The starting design is a 66-residue helical minibinder set against a glycosyl hydrolase 108 family protein from Oligoflexus. All structures and binding outcomes described here are computed predictions, and none comes from an assay.

Target sequence: MKTFDEIIDFIIDNIEGGYANIPWDKGGETNMGISVRAHPELKGRIKDLTRDEAKEIYWDEYWLPADLPSYPEKARLVVFDGAIHHPRDNPLIVQEALNLIGFNVKKDGIVGPITKSALQRLQKKDQLRFVSAYCRMRHEFLRTRRDYPKARNSWDNRVYLTCAAS

Starting binder sequence: MKSIIEYLREYFSTGSPGKSKEQISVDAGYYMLENFKNATDEEKELFESLKMGEITIDELKEIVLK

A model of the two together, with the target as the first chain:
């Protein structure tokens, strides 16, 4: 699984799901993981959001800004799911994963030229080592979040599913 | 055509000098991922349990070397 279309279809179908409106959820109404809180212009029509519209949002707001095409193909699913779920912390998790498998990149939370060079030097067998390390560091990060006890079933499941599909 | 359990058995039996428990866990995850397409349901459940934190790497080692 390596293209945006393959990866986002997996995430929508297996992670984010369809329309939901949970009254106590700060995000409000969601569809395919897109919330009215994040996209007020969709208020009143989020239930009717098409898959193509959702994919345009994911492409423009997550895929391109996180520079997923610069990642090795085997790493794209897990890193993209992290960029959607915890965009501010995801760069640090990537850097921690690289260092766990033997690199020595600065853990500054910025995926810059040095971090990208390390990712590009991953050999085929080391891409799955990176995936294993990324998913471990992601799980460690999620376990520290205040909401982890309430969100554990959902968050652990998305870490497992994206890891296993890589 | 080694199974995930056979690969892990060999890995744990040869030791991991100089590796932390975190690095050993990463290596175990790698062997599981590389062979996941041919994994039995039992092997897939072990991988899930490890990644979900339901078992530790030491517990995985005990299960595999049993």
């Amino acid at each position: 699984m390596k293209t945006f279309d393959e990866i986002i279809d997996f995430i929508i179908d297996n992670i984010e799901g369809g329309y939901a409106n949970i009254p106590w959820d700060k995000g409000g109404e969601t569809n395919m993981g897109i919330s009215v809180r994040a996209h007020p212009e969709l208020k009143g029509r989020i239930k009717d959001l098409t898959r193509d519209e959702a994919k345009e949002i994911y492409w423009d707001e997550y895929w391109l800004p996180a520079d997923l095409p610069s990642y090795p193909e085997k790493a794209r699913l897990v890193v993209f799911d992290g960029a959607i779920h915890h965009p501010r912390d995801n760069p640090l998790i990537v850097q921690e994963a690289l260092n766990l498998i033997g690199f020595n990149v600065k853990k500054d939370g910025i995926v810059g030229p040095i971090t990208k060079s390390a990712l590009q030097r991953l050999q085929k067998k080391d891409q799955l080592r990176f995936v294993s390390a990324y998913c471990r560091m992601r799980h460690e990060f999620l376990r520290t979040r205040r909401d982890y006890p309430k969100a554990r079933n959902s968050w652990d499941n998305r870490v497992y599913l994206t890891c296993a599909a890589s | 055509m080694k199974s995930i359990i056979e690969y892990l058995r060999e890995y744990f039996s040869t030791g991991s000098p100089g590796k932390s428990k975190e690095q050993i866990s990463v290596d175990a995850g790698y062997y599981m991922l590389e062979n996941f397409k041919n994994a039995t349901d039992e092997e897939k459940e072990l991988f899930e349990s490890l990644k979900m934190g339901e078992i530790t790497i030491d517990e995985l080692k005990e299960i595999v070397l049993k």

The binder rests its second and third helices on a helical face of the target. Residues numbered 100 or above below belong to the target, and all others to the binder. In helix 2, Glu22 and Ser25 lie against Arg136, Val26 sits on Leu100 and Ala133, and Asp27 forms a salt bridge with Arg129. Tyr30 covers Leu128 and Arg129, while Leu33 meets Val131, Ser132 and Cys163. Phe36, in the following loop, touches Ala164. In helix 3, Phe47 and Glu48 lean on Tyr160, and Met52 reaches Asp156 and Asn157. Each variant is made from and compared with the parent sequence, meaning the best design up to that point.

For the Q23P and E48Y variant, the predicted result is a large loss of binding relative to the parent sequence. Gln23 only grazes Leu100 in the parent and Glu48 rests on Tyr160, but the variant cannot be placed reliably on the target. Proline lacks a backbone amide hydrogen and may distort helix 2, although its effect cannot be separated from that of the tyrosine.

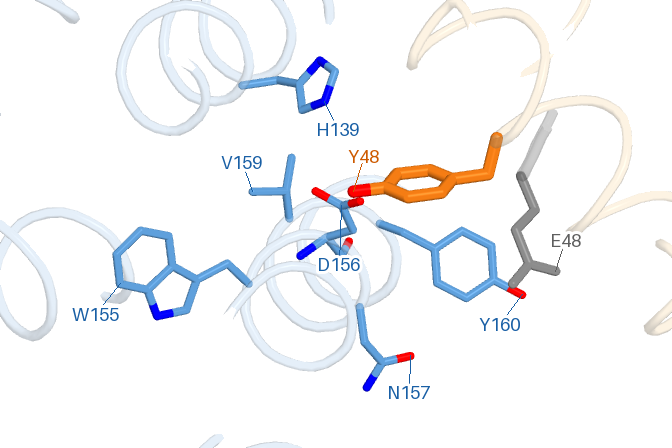
E48Y is shown near target Asp156, Asn157 and Tyr160, with the old side chain gray, the new one orange and target residues blue. Throughout, dashed lines are the polar contacts of just the one model drawn; the description keeps to bonds found in a majority of the models.

With Y7F and V26I, the binder is expected to bind much less tightly. Tyr7, in helix 1, has no consistent contact with the target, whereas Val26 fits against Leu100 and Ala133 and makes a backbone hydrogen bond to Ser132. No dependable binding mode emerges, possibly because that site has no room for the extra carbon of isoleucine. The lost hydroxyl at position 7 could also matter to the fold.

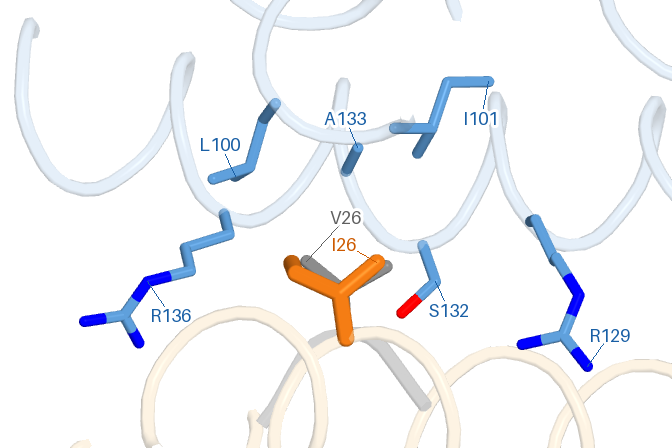
V26I is overlaid on the parent pose beside target Leu100, Ser132 and Ala133.

Once E22K and M52L are introduced, binding is expected to increase. Glu22 only lies against Arg136, while Lys22 keeps that contact, adds Leu100 and forms a salt bridge with Glu140. Lysine plausibly suits the site by combining a long hydrocarbon stem with a positive tip. Leu52 retains the methionine's contact with Asp156 but not Asn157. The share of each mutation is unresolved, and both pass into the parent sequence.

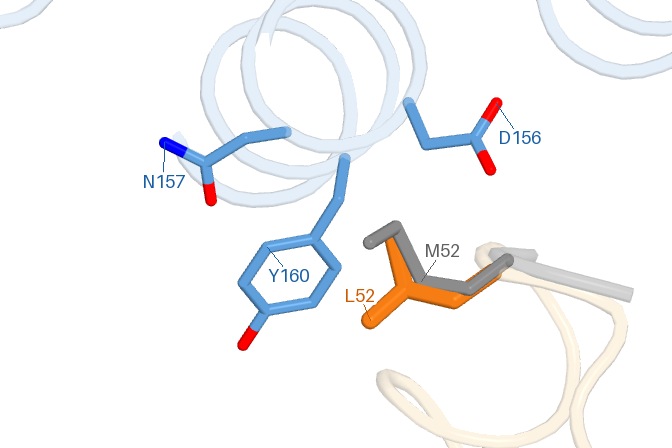
M52L is shown with target Asp156, Asn157 and Tyr160.

Q23F with L33Y, in short, is predicted to give far worse binding. Gln23 is peripheral, but Leu33 nests among Leu128, Val131, Ser132 and Cys163 in the parent. The variant has no well-defined position on the target. A larger ring bearing a hydroxyl may fit this mostly nonpolar patch poorly, though Phe23 could contribute too.

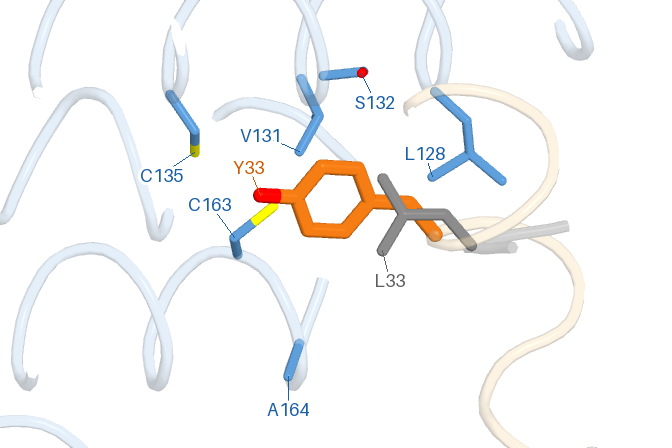
L33Y is overlaid on the parent pose among target Leu128, Val131, Ser132 and Cys163.

For S25F with F47G, the computed result is a large loss of binding. Phenylalanine removes the hydroxyl with which Ser25 can hydrogen-bond to Arg136, and glycine removes the ring that covers Tyr160 and Ala164. Glycine also tends to destabilize helices. Either mutation could explain why no reliable complex is obtained.

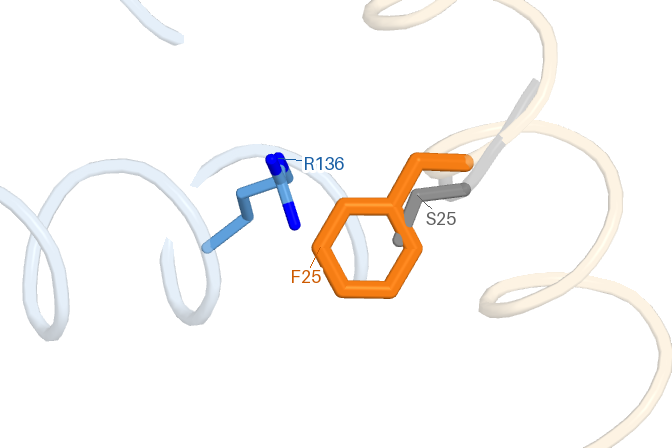
S25F is overlaid on the parent pose next to target Arg136.

With K22G alone, the binder is expected to bind far less tightly. Without a side chain, position 22 cannot reach Leu100 and Arg136 or pair with Glu140, and the placement of the whole binder becomes uncertain. Added flexibility in helix 2 may compound the loss of these contacts.

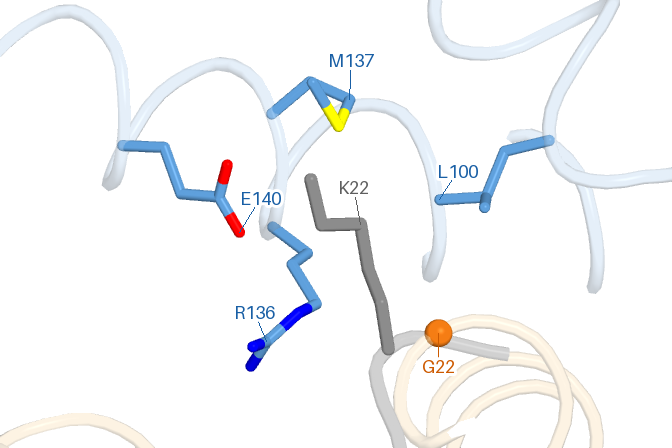
K22G is overlaid on the parent pose near target Leu100, Arg136 and Glu140.

Once D27Q is introduced, binding is expected to decrease sharply. Asp27 pairs with Arg129 in the parent, and a neutral amide cannot reproduce that salt bridge. This single mutation leaves no trustworthy pose, which suggests that the charge pair helps to fix helix 2 on the target.

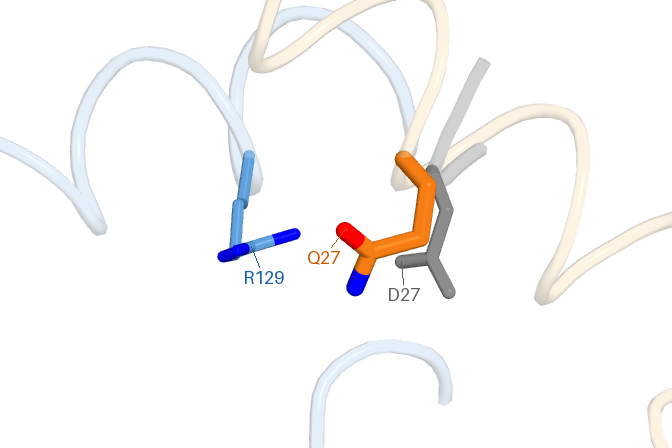
D27Q is overlaid on the parent pose opposite target Arg129.

In brief, the prediction for G29K with F36R is much worse binding. Gly29 lies just within reach of Ser132 and Phe36 rests on Ala164, but the variant finds no clear docking arrangement. Lysine may be too large for the space above Ser132, or arginine too polar for the surface at Ala164.

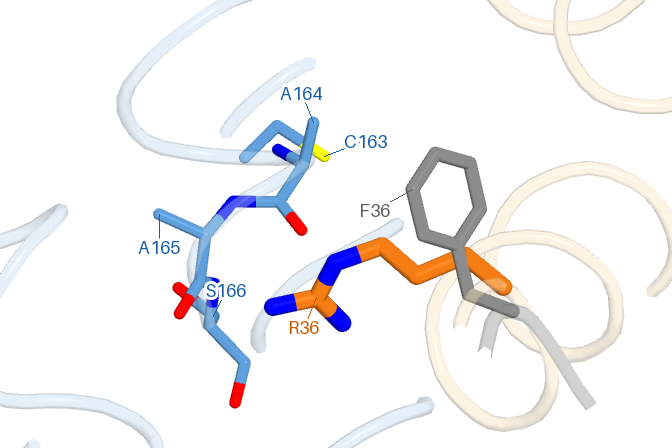
F36R is overlaid on the parent pose beside target Cys163, Ala164 and Ala165.

For K22Q with G53L, the modelled outcome is a large loss of binding. Gln22 still touches Leu100 but gives up both Arg136 and the salt bridge to Glu140. In the loop after helix 3, Leu53 settles against His139, which glycine hardly reaches. The missing charge is a plausible cause, although the leucine may also strain the loop despite its added contact.

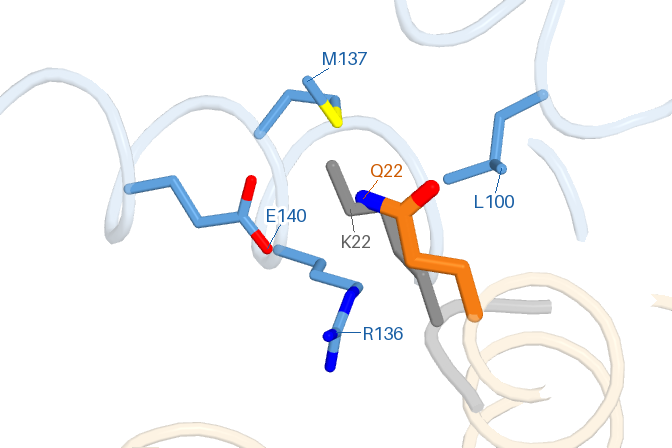
K22Q is shown with target Leu100, Arg136 and Glu140.

With K22R, the binder is expected to bind about as tightly as the parent sequence. Arginine preserves the contacts with Leu100 and Arg136 and the salt bridge with Glu140, consistent with a preference for a long, positive side chain. Its charge also comes close to that of Arg136, which may cancel any advantage. Lys22 is retained.

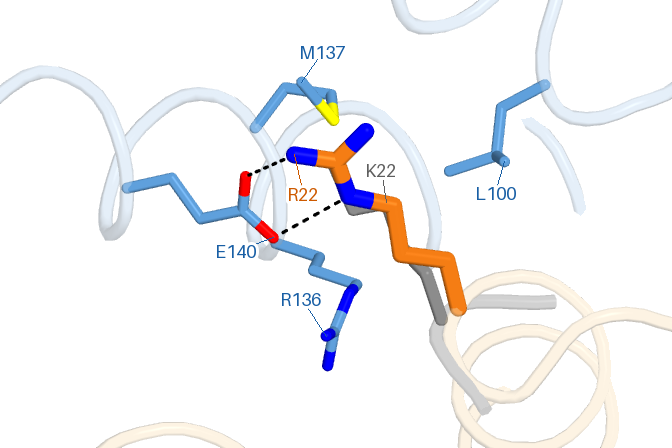
K22R is shown near target Leu100, Arg136 and Glu140.

Once K22D is introduced, binding is expected to decrease. Asp22 stays in contact with Leu100 and exchanges the salt bridge to Glu140 for one to Arg136. Having an alternative partner may explain why aspartate costs less than glycine, but pairing with Glu140 appears to be the more favorable arrangement.

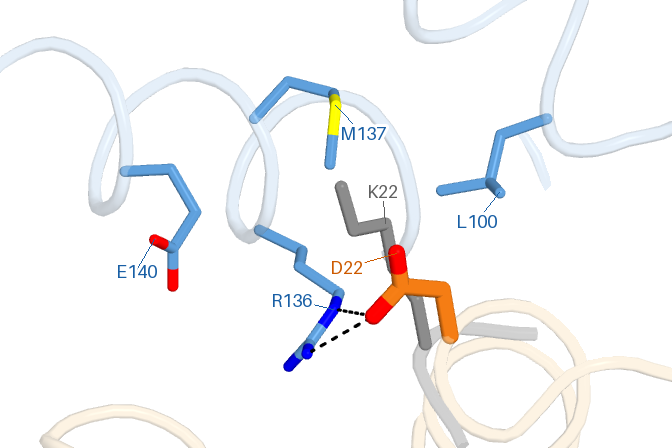
K22D is shown alongside target Leu100, Arg136 and Glu140.

F47D with E48A, in short, leaves predicted binding essentially unchanged. Asp47 only brushes Tyr160, where Phe47 covers both Tyr160 and Ala164, and Ala48 maintains the glutamate's contact with Tyr160. The contacts do not explain why losing the ring is tolerated. Removal of the negative charge at position 48 may compensate. Neither mutation is carried forward.

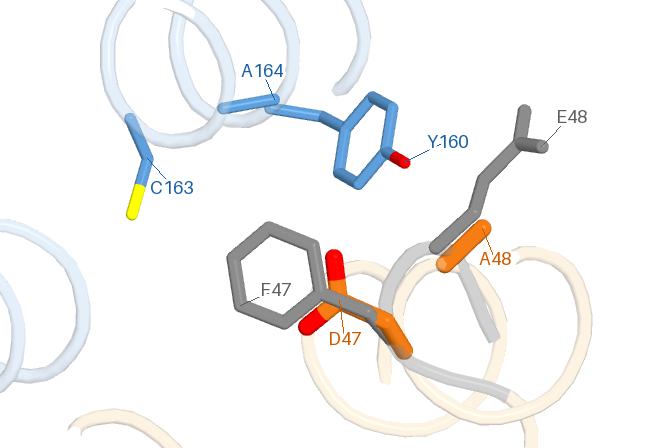
F47D and E48A are shown with target Tyr160, Cys163 and Ala164.

For V26W with K51Q, the predicted result is a large loss of binding. In the parent, Val26 is enclosed by Leu100, Ser132 and Ala133, while Lys51 hydrogen-bonds to Ser132 and lies against Cys163. The variant has no convincing bound geometry. As with isoleucine, a larger residue at position 26 may crowd the interface, but in both cases a second mutation clouds the attribution.

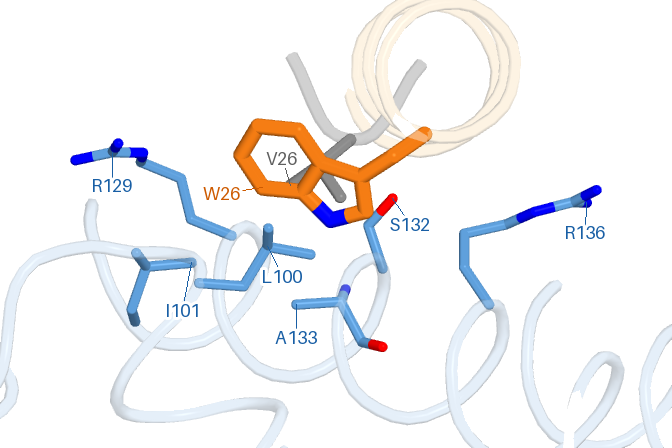
V26W is shown among target Leu100, Ser132, Ala133 and Arg136.

With Y30H, the binder is expected to bind much less tightly. Tyr30 spreads across Leu128 and Arg129, and the histidine variant cannot be positioned with any certainty. Its smaller, more polar ring is probably a poor cover for the leucine and the hydrocarbon portion of the arginine.

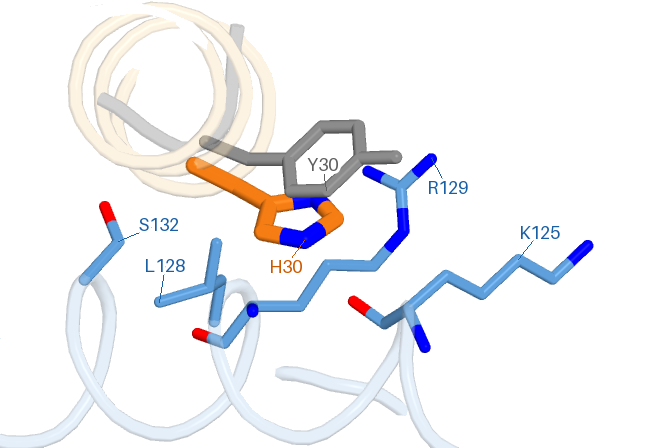
Y30H is overlaid on the parent pose near target Lys125, Leu128 and Arg129.

Once F47E is introduced, binding is expected to fall steeply. Glu47 scarcely reaches Tyr160 and loses Ala164, and Leu33 also loses its contact with Leu128. Unlike the F47D and E48A variant, this one keeps Glu48, so it carries two adjacent acidic residues and an additional net negative charge. That difference may be why the loss of the ring is so costly here.

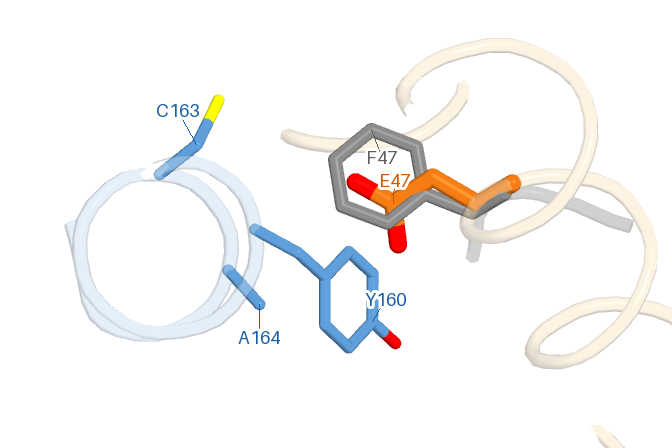
F47E is shown with target Tyr160, Cys163 and Ala164.

Put briefly, Y30P with K44R is predicted to bind far worse. Lys44 has only a marginal contact with Tyr160, so the likelier cause is proline, which removes the ring lying on Leu128 and Arg129 and may bend helix 2. The modelled complex is too uncertain to show what either new residue touches.

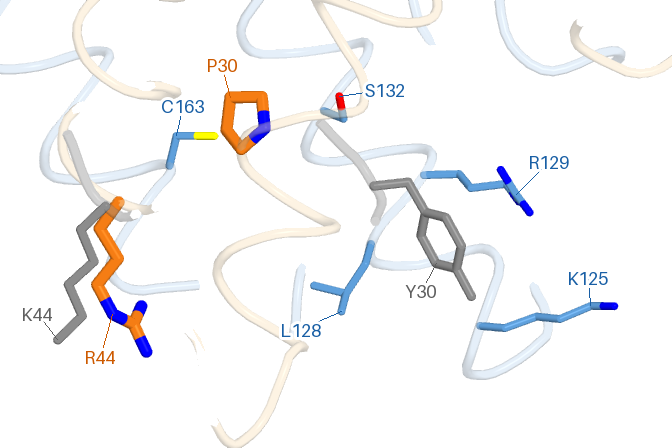
Y30P and K44R are overlaid on the parent pose with target Leu128, Arg129 and Cys163.

For E48K with L50F, the computed result is a gain in binding over the parent sequence. Lys48 rests on Tyr160 as glutamate does, and Phe50 makes a glancing contact with Arg136 where Leu50 has no steady partner. Leu33 meanwhile loses Leu128. These small shifts do not clearly account for the gain. A positive side chain may suit the aromatic Tyr160 better, or phenylalanine may improve the binder's own packing. Both mutations join the parent sequence.

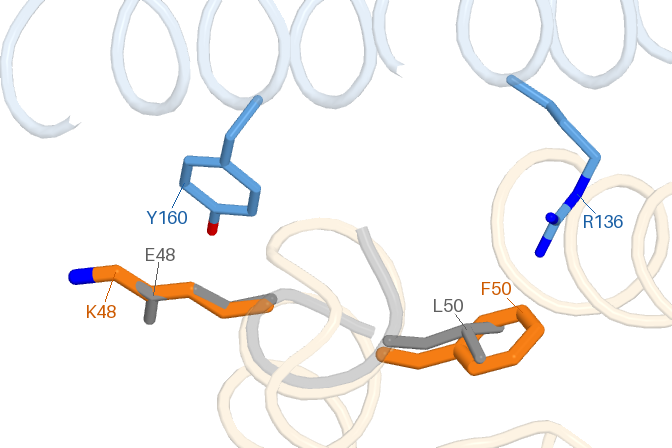
E48K and L50F are shown with target Arg136 and Tyr160.

With S25E and K48L, the binder is expected to bind less tightly. Glu25 forms a salt bridge with Arg136 in place of the serine's hydrogen bond and close packing, and Leu48 remains on Tyr160. A new salt bridge is therefore no guarantee of a better prediction. The cost may come from greater bulk at position 25, the lost positive charge at position 48, or both.

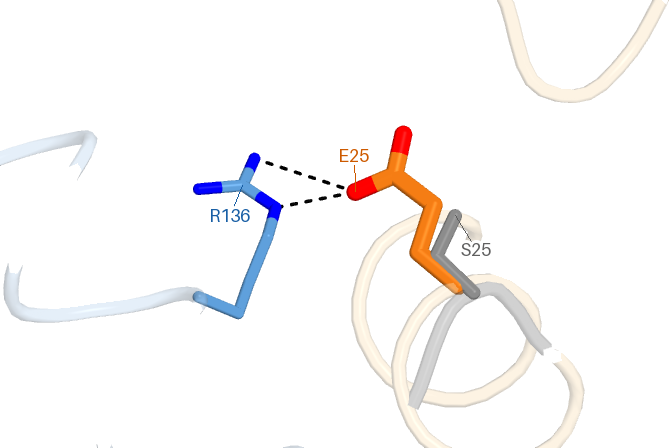
S25E is shown next to target Arg136.

Once F36L is introduced, binding is expected to increase. Leu36 keeps the loop's contact with Ala164 using a smaller nonpolar side chain, and Leu52 gains a contact with Tyr160. The reduced bulk may allow helix 3 to settle more favorably against the target. This mutation is kept.

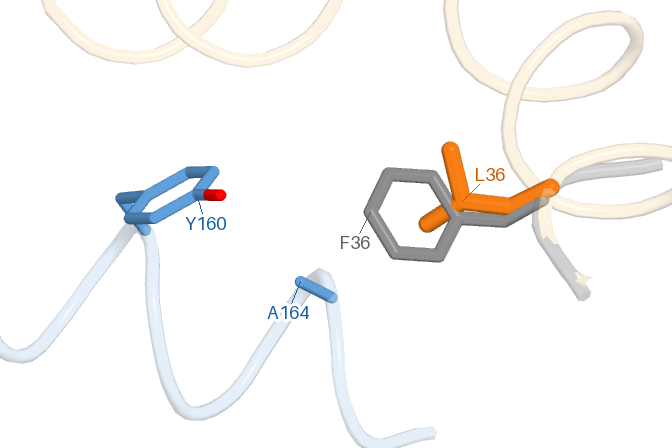
F36L is shown with target Tyr160 and Ala164.

The best design overall carries E22K, F36L, E48K, L50F and M52L. It is predicted to bind far better than the starting design, and its interface is modelled with confidence.

Final binder sequence: MKSIIEYLREYFSTGSPGKSKKQISVDAGYYMLENLKNATDEEKELFKSFKLGEITIDELKEIVLK

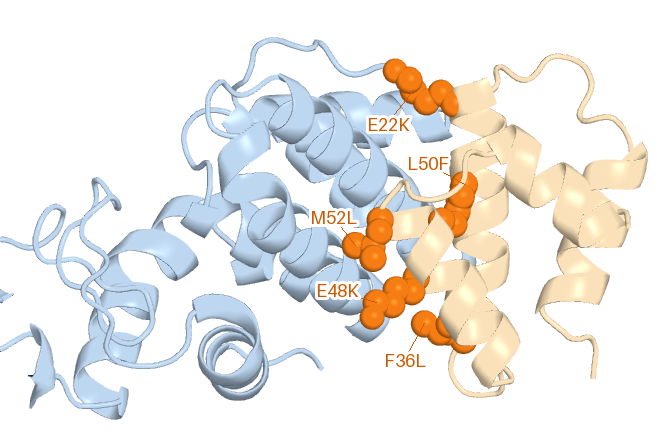
The final complex is shown with the target pale blue, the binder pale orange and the side chains that differ from the start as orange spheres.

The predictions favor a binder whose helix 2 combines close nonpolar packing with two charge pairs: lysine or arginine at position 22 for target Glu140, and aspartate at position 27 for target Arg129. The packing comes from a compact valine at position 26 against Leu100, Ser132 and Ala133, a tyrosine at position 30 across Leu128 and Arg129, and a leucine at position 33 against Val131, Ser132 and Cys163. A small serine at position 25 accommodates Arg136. Single mutations support the preferences at positions 22, 27 and 30, whereas those at 25, 26 and 33 are inferred from paired mutations.

Beyond helix 2, the predictions favor leucine over phenylalanine at position 36, opposite Ala164, and a cluster of Phe47, Lys48, Lys51 and Leu52 around target Tyr160. The ring at position 47 is dispensable in one paired variant, and Lys48, Phe50 and Leu52 are supported only in combination with other mutations. The changes associated with poorer predicted binding are new prolines or glycines in the contacting helices, larger side chains at positions 25, 26, 29 and 33, a smaller polar ring at position 30, adjacent acidic residues at positions 47 and 48, and removal of either charge pair.